# Substitutions in a nanobody modelled against a NIPSNAP family protein

The target was a NIPSNAP family protein from Bryobacterales, possibly a single domain of it. The site was a largely helical surface, together with an adjoining loop and nearby strands.

Target sequence: MLKKLLLASLLMTTMTFAADTRIYELRTYRTLDGRLDALMTRFRDHTLRLFEKHGMENLGYWVPEDQPNTLIYLLGHKSKEAGMKSWADFQKDTDWVKARTASEVSGKIVEKVDRVWLSPTDFSKMK

Starting nanobody (VHH) sequence: EVQLVESGGGLVQAGGSLRLSCAASGFTISDAISTWYRQAPGKEREWVAAILPGGDTVYADSVKGRFTISRDNSKNTVYLQMNSLKPEDTAVYYCNVYEIEDDESGDDYWGQGTQVTVSS

Here is the predicted structure of the unmutated complex.
Amino acid sequence: MLKKLLLASLLMTTMTFAADTRIYELRTYRTLDGRLDALMTRFRDHTLRLFEKHGMENLGYWVPEDQPNTLIYLLGHKSKEAGMKSWADFQKDTDWVKARTASEVSGKIVEKVDRVWLSPTDFSKMK
Amino acid sequence: EVQLVESGGGLVQAGGSLRLSCAASGFTISDAISTWYRQAPGKEREWVAAILPGGDTVYADSVKGRFTISRDNSKNTVYLQMNSLKPEDTAVYYCNVYEIEDDESGDDYWGQGTQVTVSS
């Protein structure tokens, strides 16, 4: 009886540590008409590097086959709390401010952003 | 309604100084990134300087050491002090205010611009 309680407690602790390995963030950017190329240029030349600088892992970037003006991407974070701090630090980075202001000399790029925080399942290859 | 009104432009000799002002209404500039852009005839618009809510500043290489961006929160106004002006600084100068959002979807607002002309 005591061994089963200690094993269950250790198992819960182990599962808790395993569950904290990585959190994912799926972001969908909708651009204004004609502005997707400017967005992709900013990401290619600046944003991906600045995400890594602030501890956000670049995992994948896609354009939908049937949705114009749309960029979808996946980031990895150590935790949701760490990810929220990374975004706050990123928004205050003067290198980011320079890149954004330069990219928007011809007007606003991003109209809307949808964000989903994701926990991996045990059947995903990505953990 | 957010409004940005630039002032302080004009004609000045090379080596001279001007101070541009951008007075905001309908918005609290201490919560935003304020940016000066400029556009010379026949050229693409370029950014010049920006100031963040915490007071950190960033400058384009072409103006570093000559221009200073600052903010007076009590007047809800952003300034661009331009020293050692060169003919190459001749442009329409635009004020921009950007709301910071953690998801990059913030709105921005533009003034109508003020002309700066630097004679040689």

Structures and binding outcomes alike were computed, not measured. Numbering ran sequentially along each chain, without an antibody numbering scheme. In each round, a script made substitutions in the parent sequence, meaning the best design so far, and the variant was compared with that parent.

## Round 1: p.Leu52Ile

Binder Leu52, in CDR2, rested against target Lys92 and Val97, and was exchanged for its isomer isoleucine. The substitution was predicted to make little difference to binding, so the parent sequence stayed.

Ile52 met the same target residues, which suggested that either branching pattern suited this surface.

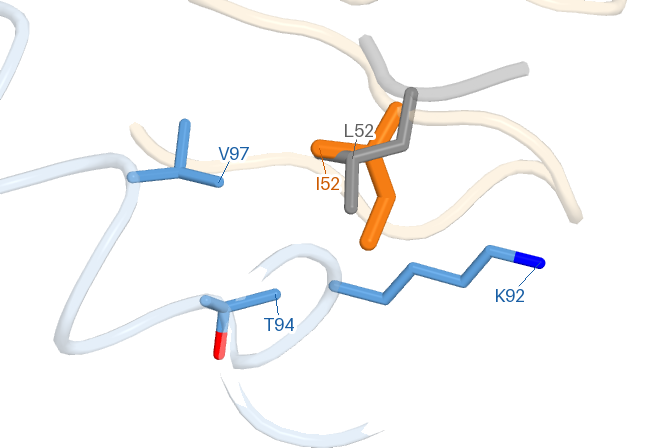
Close-up of p.Leu52Ile, with the old side chain gray, the new one orange, and target Lys92, Thr94 and Val97 blue. These views use one predicted model apiece and draw its polar contacts as dashes; the description keeps to bonds found in a majority of the models.

## Round 2: p.Leu52Glu

The same leucine, lying on target Lys92 and Val97, became a negatively charged glutamate. Given this substitution, the model expected diminished binding, and leucine was retained.

The variant could not be placed reliably on the target. Burying a carboxylate against valine may have cost more than the nearby lysine could repay.

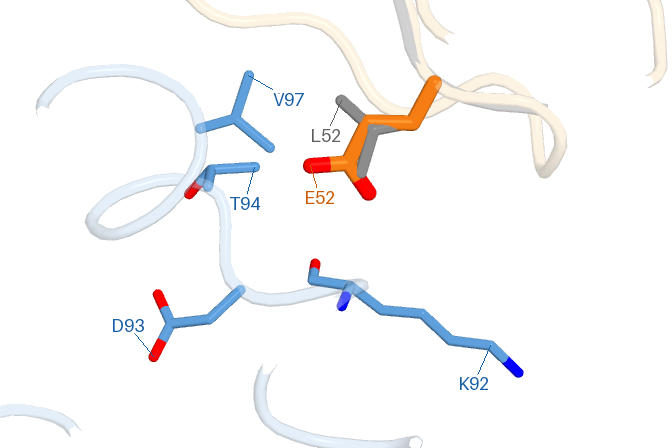
The p.Leu52Glu variant laid onto the parent's pose, with target Lys92, Asp93, Thr94 and Val97.

## Round 3: p.Leu52Phe, p.Ile100Leu and p.Asp102Thr

Binder Leu52, against target Lys92 and Val97, became phenylalanine. In CDR3, Ile100, which touched target Gln91, became leucine, and Asp102, which formed a salt bridge with target Arg115, became threonine. The modelled interface was plausibly less stable, and the set was discarded.

No dependable binding geometry emerged. A bulky ring or the loss of a charge pair could have contributed, but no substitution could be singled out.

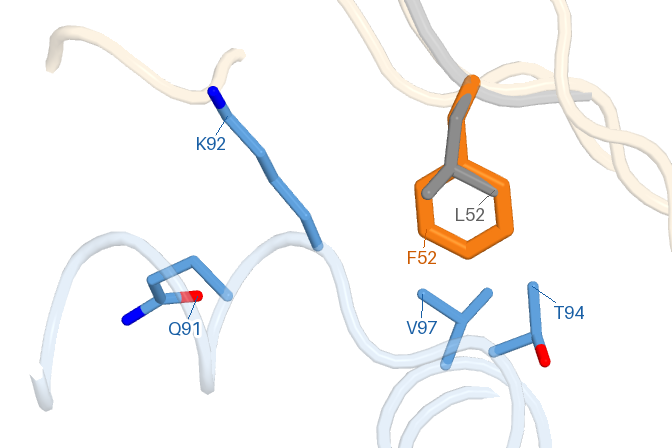
Close-up of p.Leu52Phe, with the variant laid onto the parent's pose beside target Gln91, Lys92, Thr94 and Val97.

## Round 4: p.Asp108Thr

Binder Asp108, in CDR3, sat close to another negative side chain, target Glu104. Replacing it with threonine made the nanobody bind better in the prediction, and the variant became the parent sequence.

Thr108 only grazed target Glu104 and Lys108, while binder Ser105 gained contact with target Val113. Since threonine touched so little, relief of charge repulsion was the likely benefit.

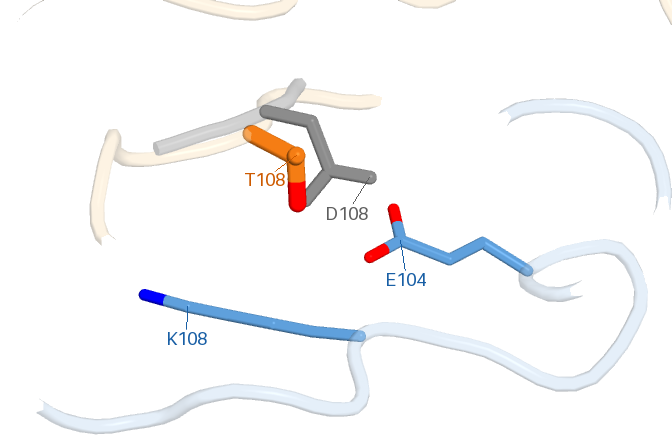
Close-up of p.Asp108Thr with target Glu104 and Lys108.

## Round 5: p.Thr35Gln

Binder Thr35, in CDR1, lightly touched target Thr101. With the longer glutamine there, binding was expected to weaken, and the parent sequence was kept.

Gln35 lay against target Val97 and hydrogen-bonded to Thr101, and binder Tyr98 and Gly106 also gained contacts. In the framework, however, Tyr37 lost its hydrogen bond to the target Thr101 backbone and its contact with target Val105, while binder Trp47 left target Ala102. The longer side chain probably shifted the binder, sacrificing framework contacts worth more than those gained.

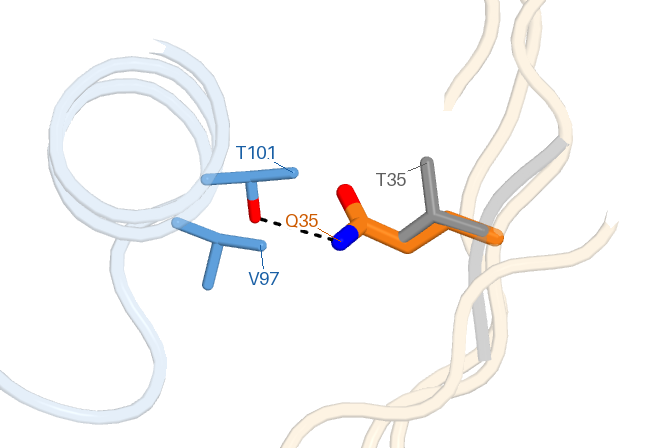
Close-up of p.Thr35Gln, with the old binder laid onto the new pose beside target Val97 and Thr101.

## Round 6: p.Leu52Trp

In the current parent, binder Leu52 contacted target Lys92, Thr94 and Val97. After its replacement by tryptophan, the predicted interface was far less stable, and the substitution was dropped.

The model found no trustworthy placement. The large indole probably did not fit, consistent with a position that had accepted isoleucine and seemed to prefer a medium-sized, nonpolar side chain.

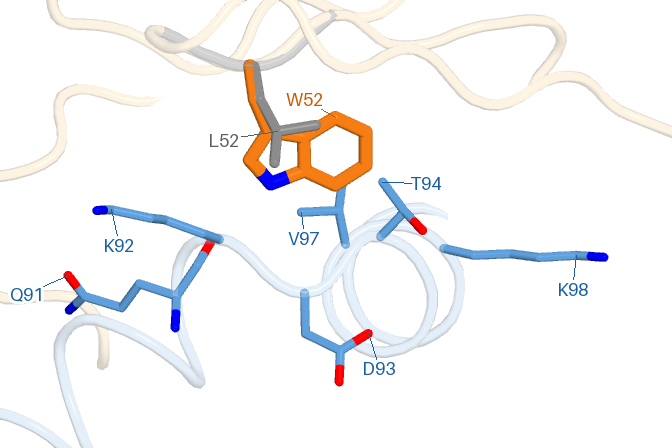
The p.Leu52Trp variant laid onto the parent's pose, with target residues including Lys92, Thr94, Val97 and Lys98.

## Round 7: p.Asp103Asn

Binder Asp103, in CDR3, made only glancing contact with target Arg27, Tyr29 and Gln91. Its neutral counterpart, asparagine, left predicted binding about the same, so the parent sequence stood.

Asn103 leaned on target Arg27, and binder Trp47 gained a hydrogen bond to target Thr101. The negative charge appeared dispensable in this parent, or else the new contacts offset its loss.

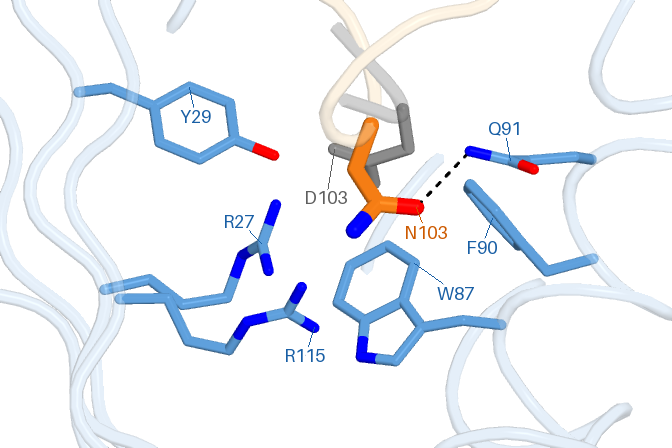
Close-up of p.Asp103Asn with target residues including Arg27, Tyr29 and Gln91.

## Round 8: p.Asp107Phe

Binder Asp107, in CDR3, formed a salt bridge with target Lys108. Given phenylalanine in its place, the model expected greatly diminished binding, and aspartate stayed.

The variant's position on the target was uncertain. Phenylalanine could not supply the charge pairing, and its hydrophobic bulk probably suited this polar spot poorly.

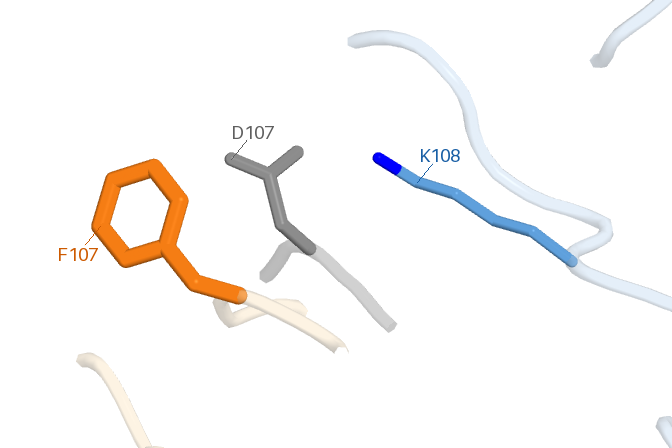
Close-up of p.Asp107Phe with target Lys108.

## Round 9: p.Tyr98Asp

Binder Tyr98, in CDR3, lay against target Arg100 and was changed to aspartate. The computed interface was much less stable, and the parent sequence was retained.

No reliable arrangement was obtained. Although aspartate offered a charge opposite to arginine's, it was probably too short to replace the broad surface of the aromatic ring.

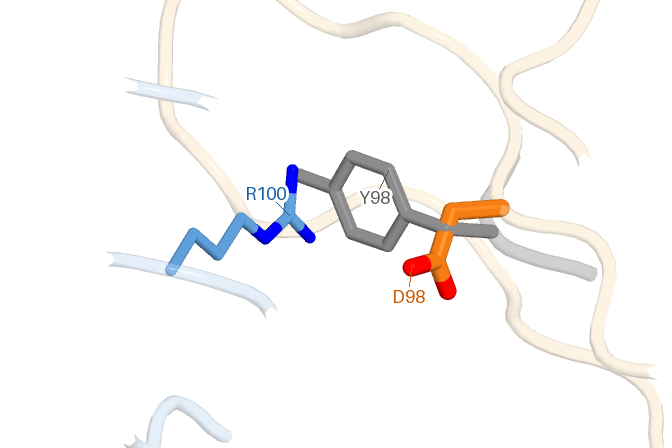
Close-up of p.Tyr98Asp with target Arg100.

## Round 10: p.Ser105Arg

Binder Ser105, in CDR3, touched target Val113. Substituting arginine was predicted to make the nanobody bind worse, and serine remained.

Arg105 kept that contact and added a hydrogen bond to the Val113 backbone, but it also brought positive charge near target Arg115. Repulsion plausibly outweighed the new bond.

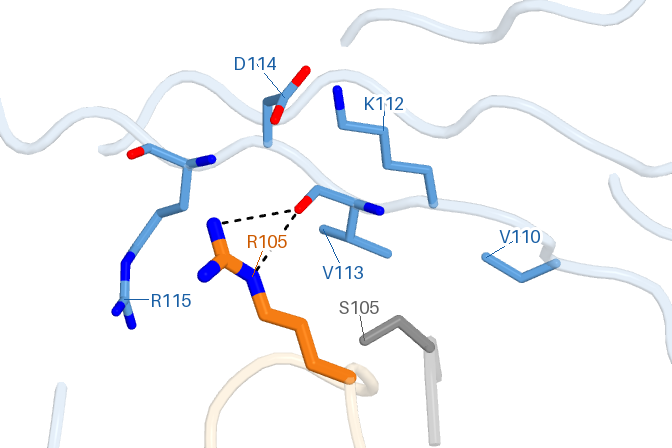
Close-up of p.Ser105Arg with target residues including Lys112, Val113 and Arg115.

## Round 11: p.Asp103Gln

Binder Asp103, still just brushing target Arg27, Tyr29 and Gln91, became glutamine. The model expected improved binding, and this variant became the parent sequence.

Gln103 reached target Val113, while binder Ser105 traded its contact there for a backbone hydrogen bond to target Lys108. Target Thr101 gained a hydrogen bond from binder Trp47 and contact with binder Tyr98. Because asparagine had brought no gain, extra reach and the accompanying rearrangement were likelier explanations than charge removal alone.

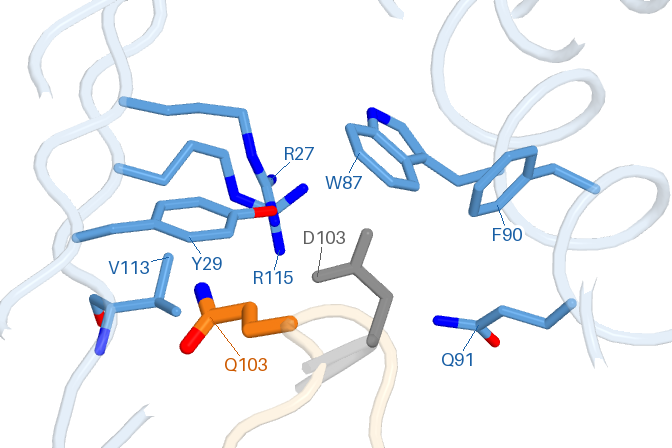
Close-up of p.Asp103Gln with target residues including Arg27, Tyr29, Gln91 and Val113.

## Round 12: p.Glu101Tyr

Binder Glu101, in CDR3, hydrogen-bonded through its backbone to target Gln91. With tyrosine there, the modelled interface was far less stable, and this variant was set aside.

It could not be positioned with confidence. The parent's contacts did not explain so large a loss, since tyrosine had the same backbone atoms to offer.

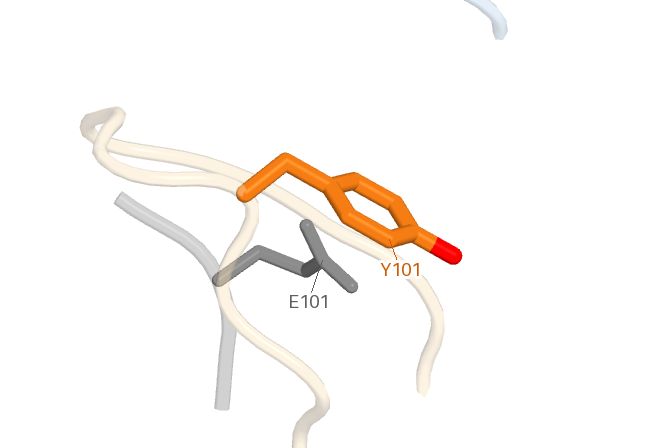
Close-up of p.Glu101Tyr, with no target residue near enough to be drawn.

## Round 13: p.Ile33Val, p.Glu101Tyr and p.Gly106Ser

Binder Ile33, resting on target Val97 from CDR1, became valine. In CDR3, Glu101, with its backbone bond to target Gln91, became tyrosine, and Gly106, which skimmed target Arg100 and Lys108, became serine. Together they made the nanobody bind better in the prediction, and all were carried forward.

Val33 still touched target Val97, Tyr101 lay on target Ala88 and Gln91, and Ser106 grazed target Lys108. Binder Asp56 reached target Thr94, binder Ile100 met target Lys92, and binder Asp102 formed a salt bridge with target Arg100, although binder Tyr98 left target Thr101.

The effect of Tyr101 thus depended on context. One or both accompanying substitutions may have let CDR3 settle differently and accommodate the ring, but neither was tested alone.

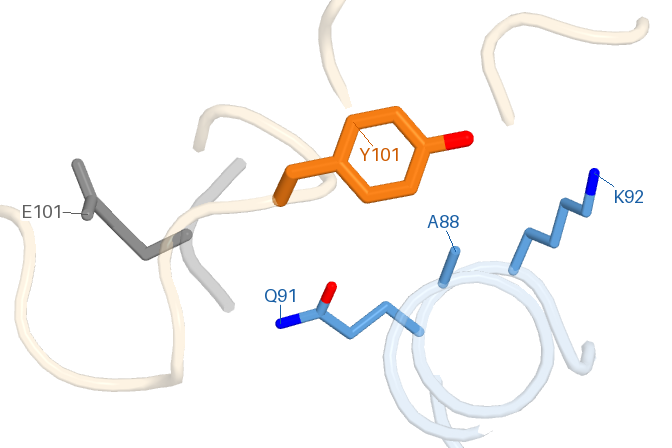
Close-up of p.Glu101Tyr with target Ala88, Gln91 and Lys92.

## Round 14: p.Ile100Leu and p.Gln103Asp

Binder Ile100, against target Gln91 and Lys92, became leucine, and binder Gln103, by now hydrogen-bonded to target Arg27, reverted to aspartate. Given this pair, stronger binding was expected, and both entered the parent sequence.

Leu100 rested on target Lys92, while Asp103 scarcely reached target Val113. Binder Tyr98 regained target Thr101, the binder Asp102 backbone bonded to target Gln91, and binder Ser105 met target Val110. The gain may have come from a resettled loop and could not be assigned to either substitution. Glutamine's earlier advantage perhaps depended on neighbours that had since changed.

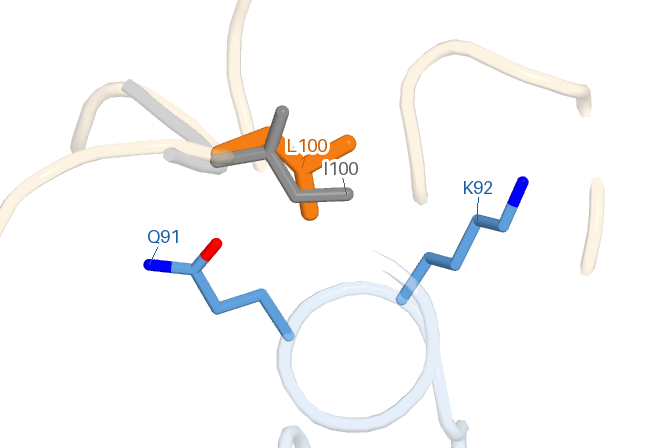
Close-up of p.Ile100Leu with target Gln91 and Lys92.

## Round 15: p.Ser105Asn

Binder Ser105 made a backbone hydrogen bond to target Lys108 and touched target Val110, Glu111 and Lys112. After its replacement by asparagine, the predicted interface was plausibly more stable, and the substitution was kept.

Asn105 contacted target Val113 and hydrogen-bonded to its backbone, as arginine had, but without a positive charge near target Arg115. That difference probably helped, although the parents also differed. Binder Asp103 gained a salt bridge with target Arg27, and binder Ser106 a backbone bond to target Lys108. In exchange, binder Asp102 lost its bond to target Gln91, and binder Glu104 left target Tyr29 and approached the like-charged target Glu104.

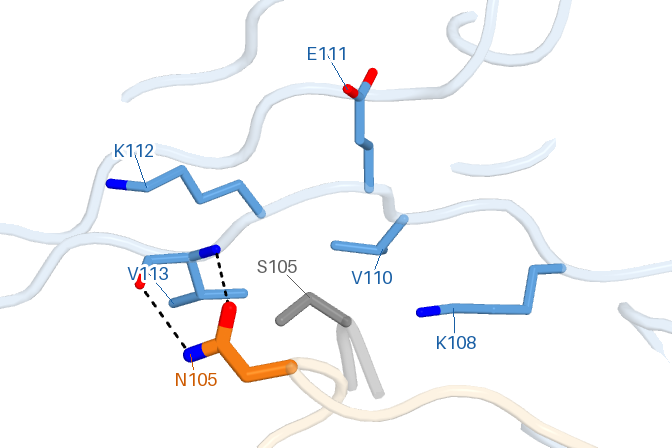
Close-up of p.Ser105Asn with target Lys108, Val110, Glu111, Lys112 and Val113.

## The resulting design

The best design overall came from round 15: EVQLVESGGGLVQAGGSLRLSCAASGFTISDAVSTWYRQAPGKEREWVAAILPGGDTVYADSVKGRFTISRDNSKNTVYLQMNSLKPEDTAVYYCNVYELYDDENSDTYWGQGTQVTVSS

It differed from the start by p.Ile33Val, p.Ile100Leu, p.Glu101Tyr, p.Ser105Asn, p.Gly106Ser and p.Asp108Thr. Its predicted binding was far better than the starting nanobody's, and its interface was modelled with confidence.

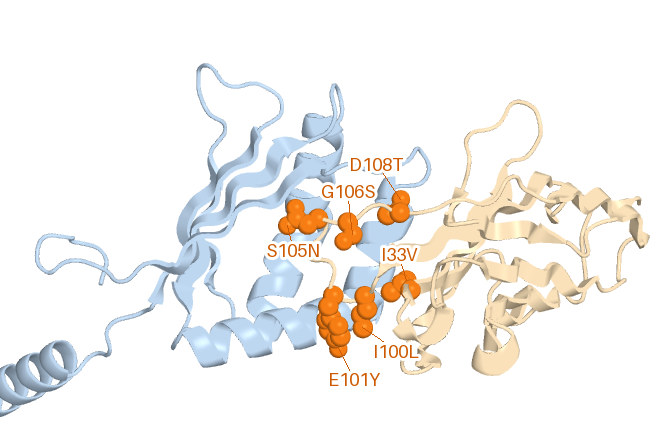
The whole final complex, with the target pale blue, the binder pale orange, and side chains that differ from the start as orange spheres.

## What this target wanted from a binder

Along the helical surface, the predictions favored aliphatic and aromatic packing. Binder Val33 and Leu52 covered target Val97, with leucine or isoleucine suiting position 52. Framework Tyr37, Arg45 and Trp47 held the target from Lys98 to Val105, alongside the small binder Thr35. In CDR3, Tyr98 lay on target Arg100, Leu100 on target Lys92, and Tyr101 on target Ala88 and Gln91, though the last two entered only with other substitutions.

Further along CDR3, the predictions favored acids facing basic residues: binder Asp102, Asp103 and Glu104 finally paired with target Arg100, Arg27 and Arg42, respectively, although position 103 also accepted amides in an earlier parent. Neutral polar side chains suited binder positions 105 and 108. Aspartate was strongly preferred to phenylalanine at binder position 107, even though its salt bridge was absent from the final interface.

The predictions argued against glutamate or a large ring at binder position 52, lengthening Thr35 to glutamine, trading the Tyr98 ring for a short acid, introducing Tyr101 alone, and placing negative charge at position 108 or positive charge at position 105.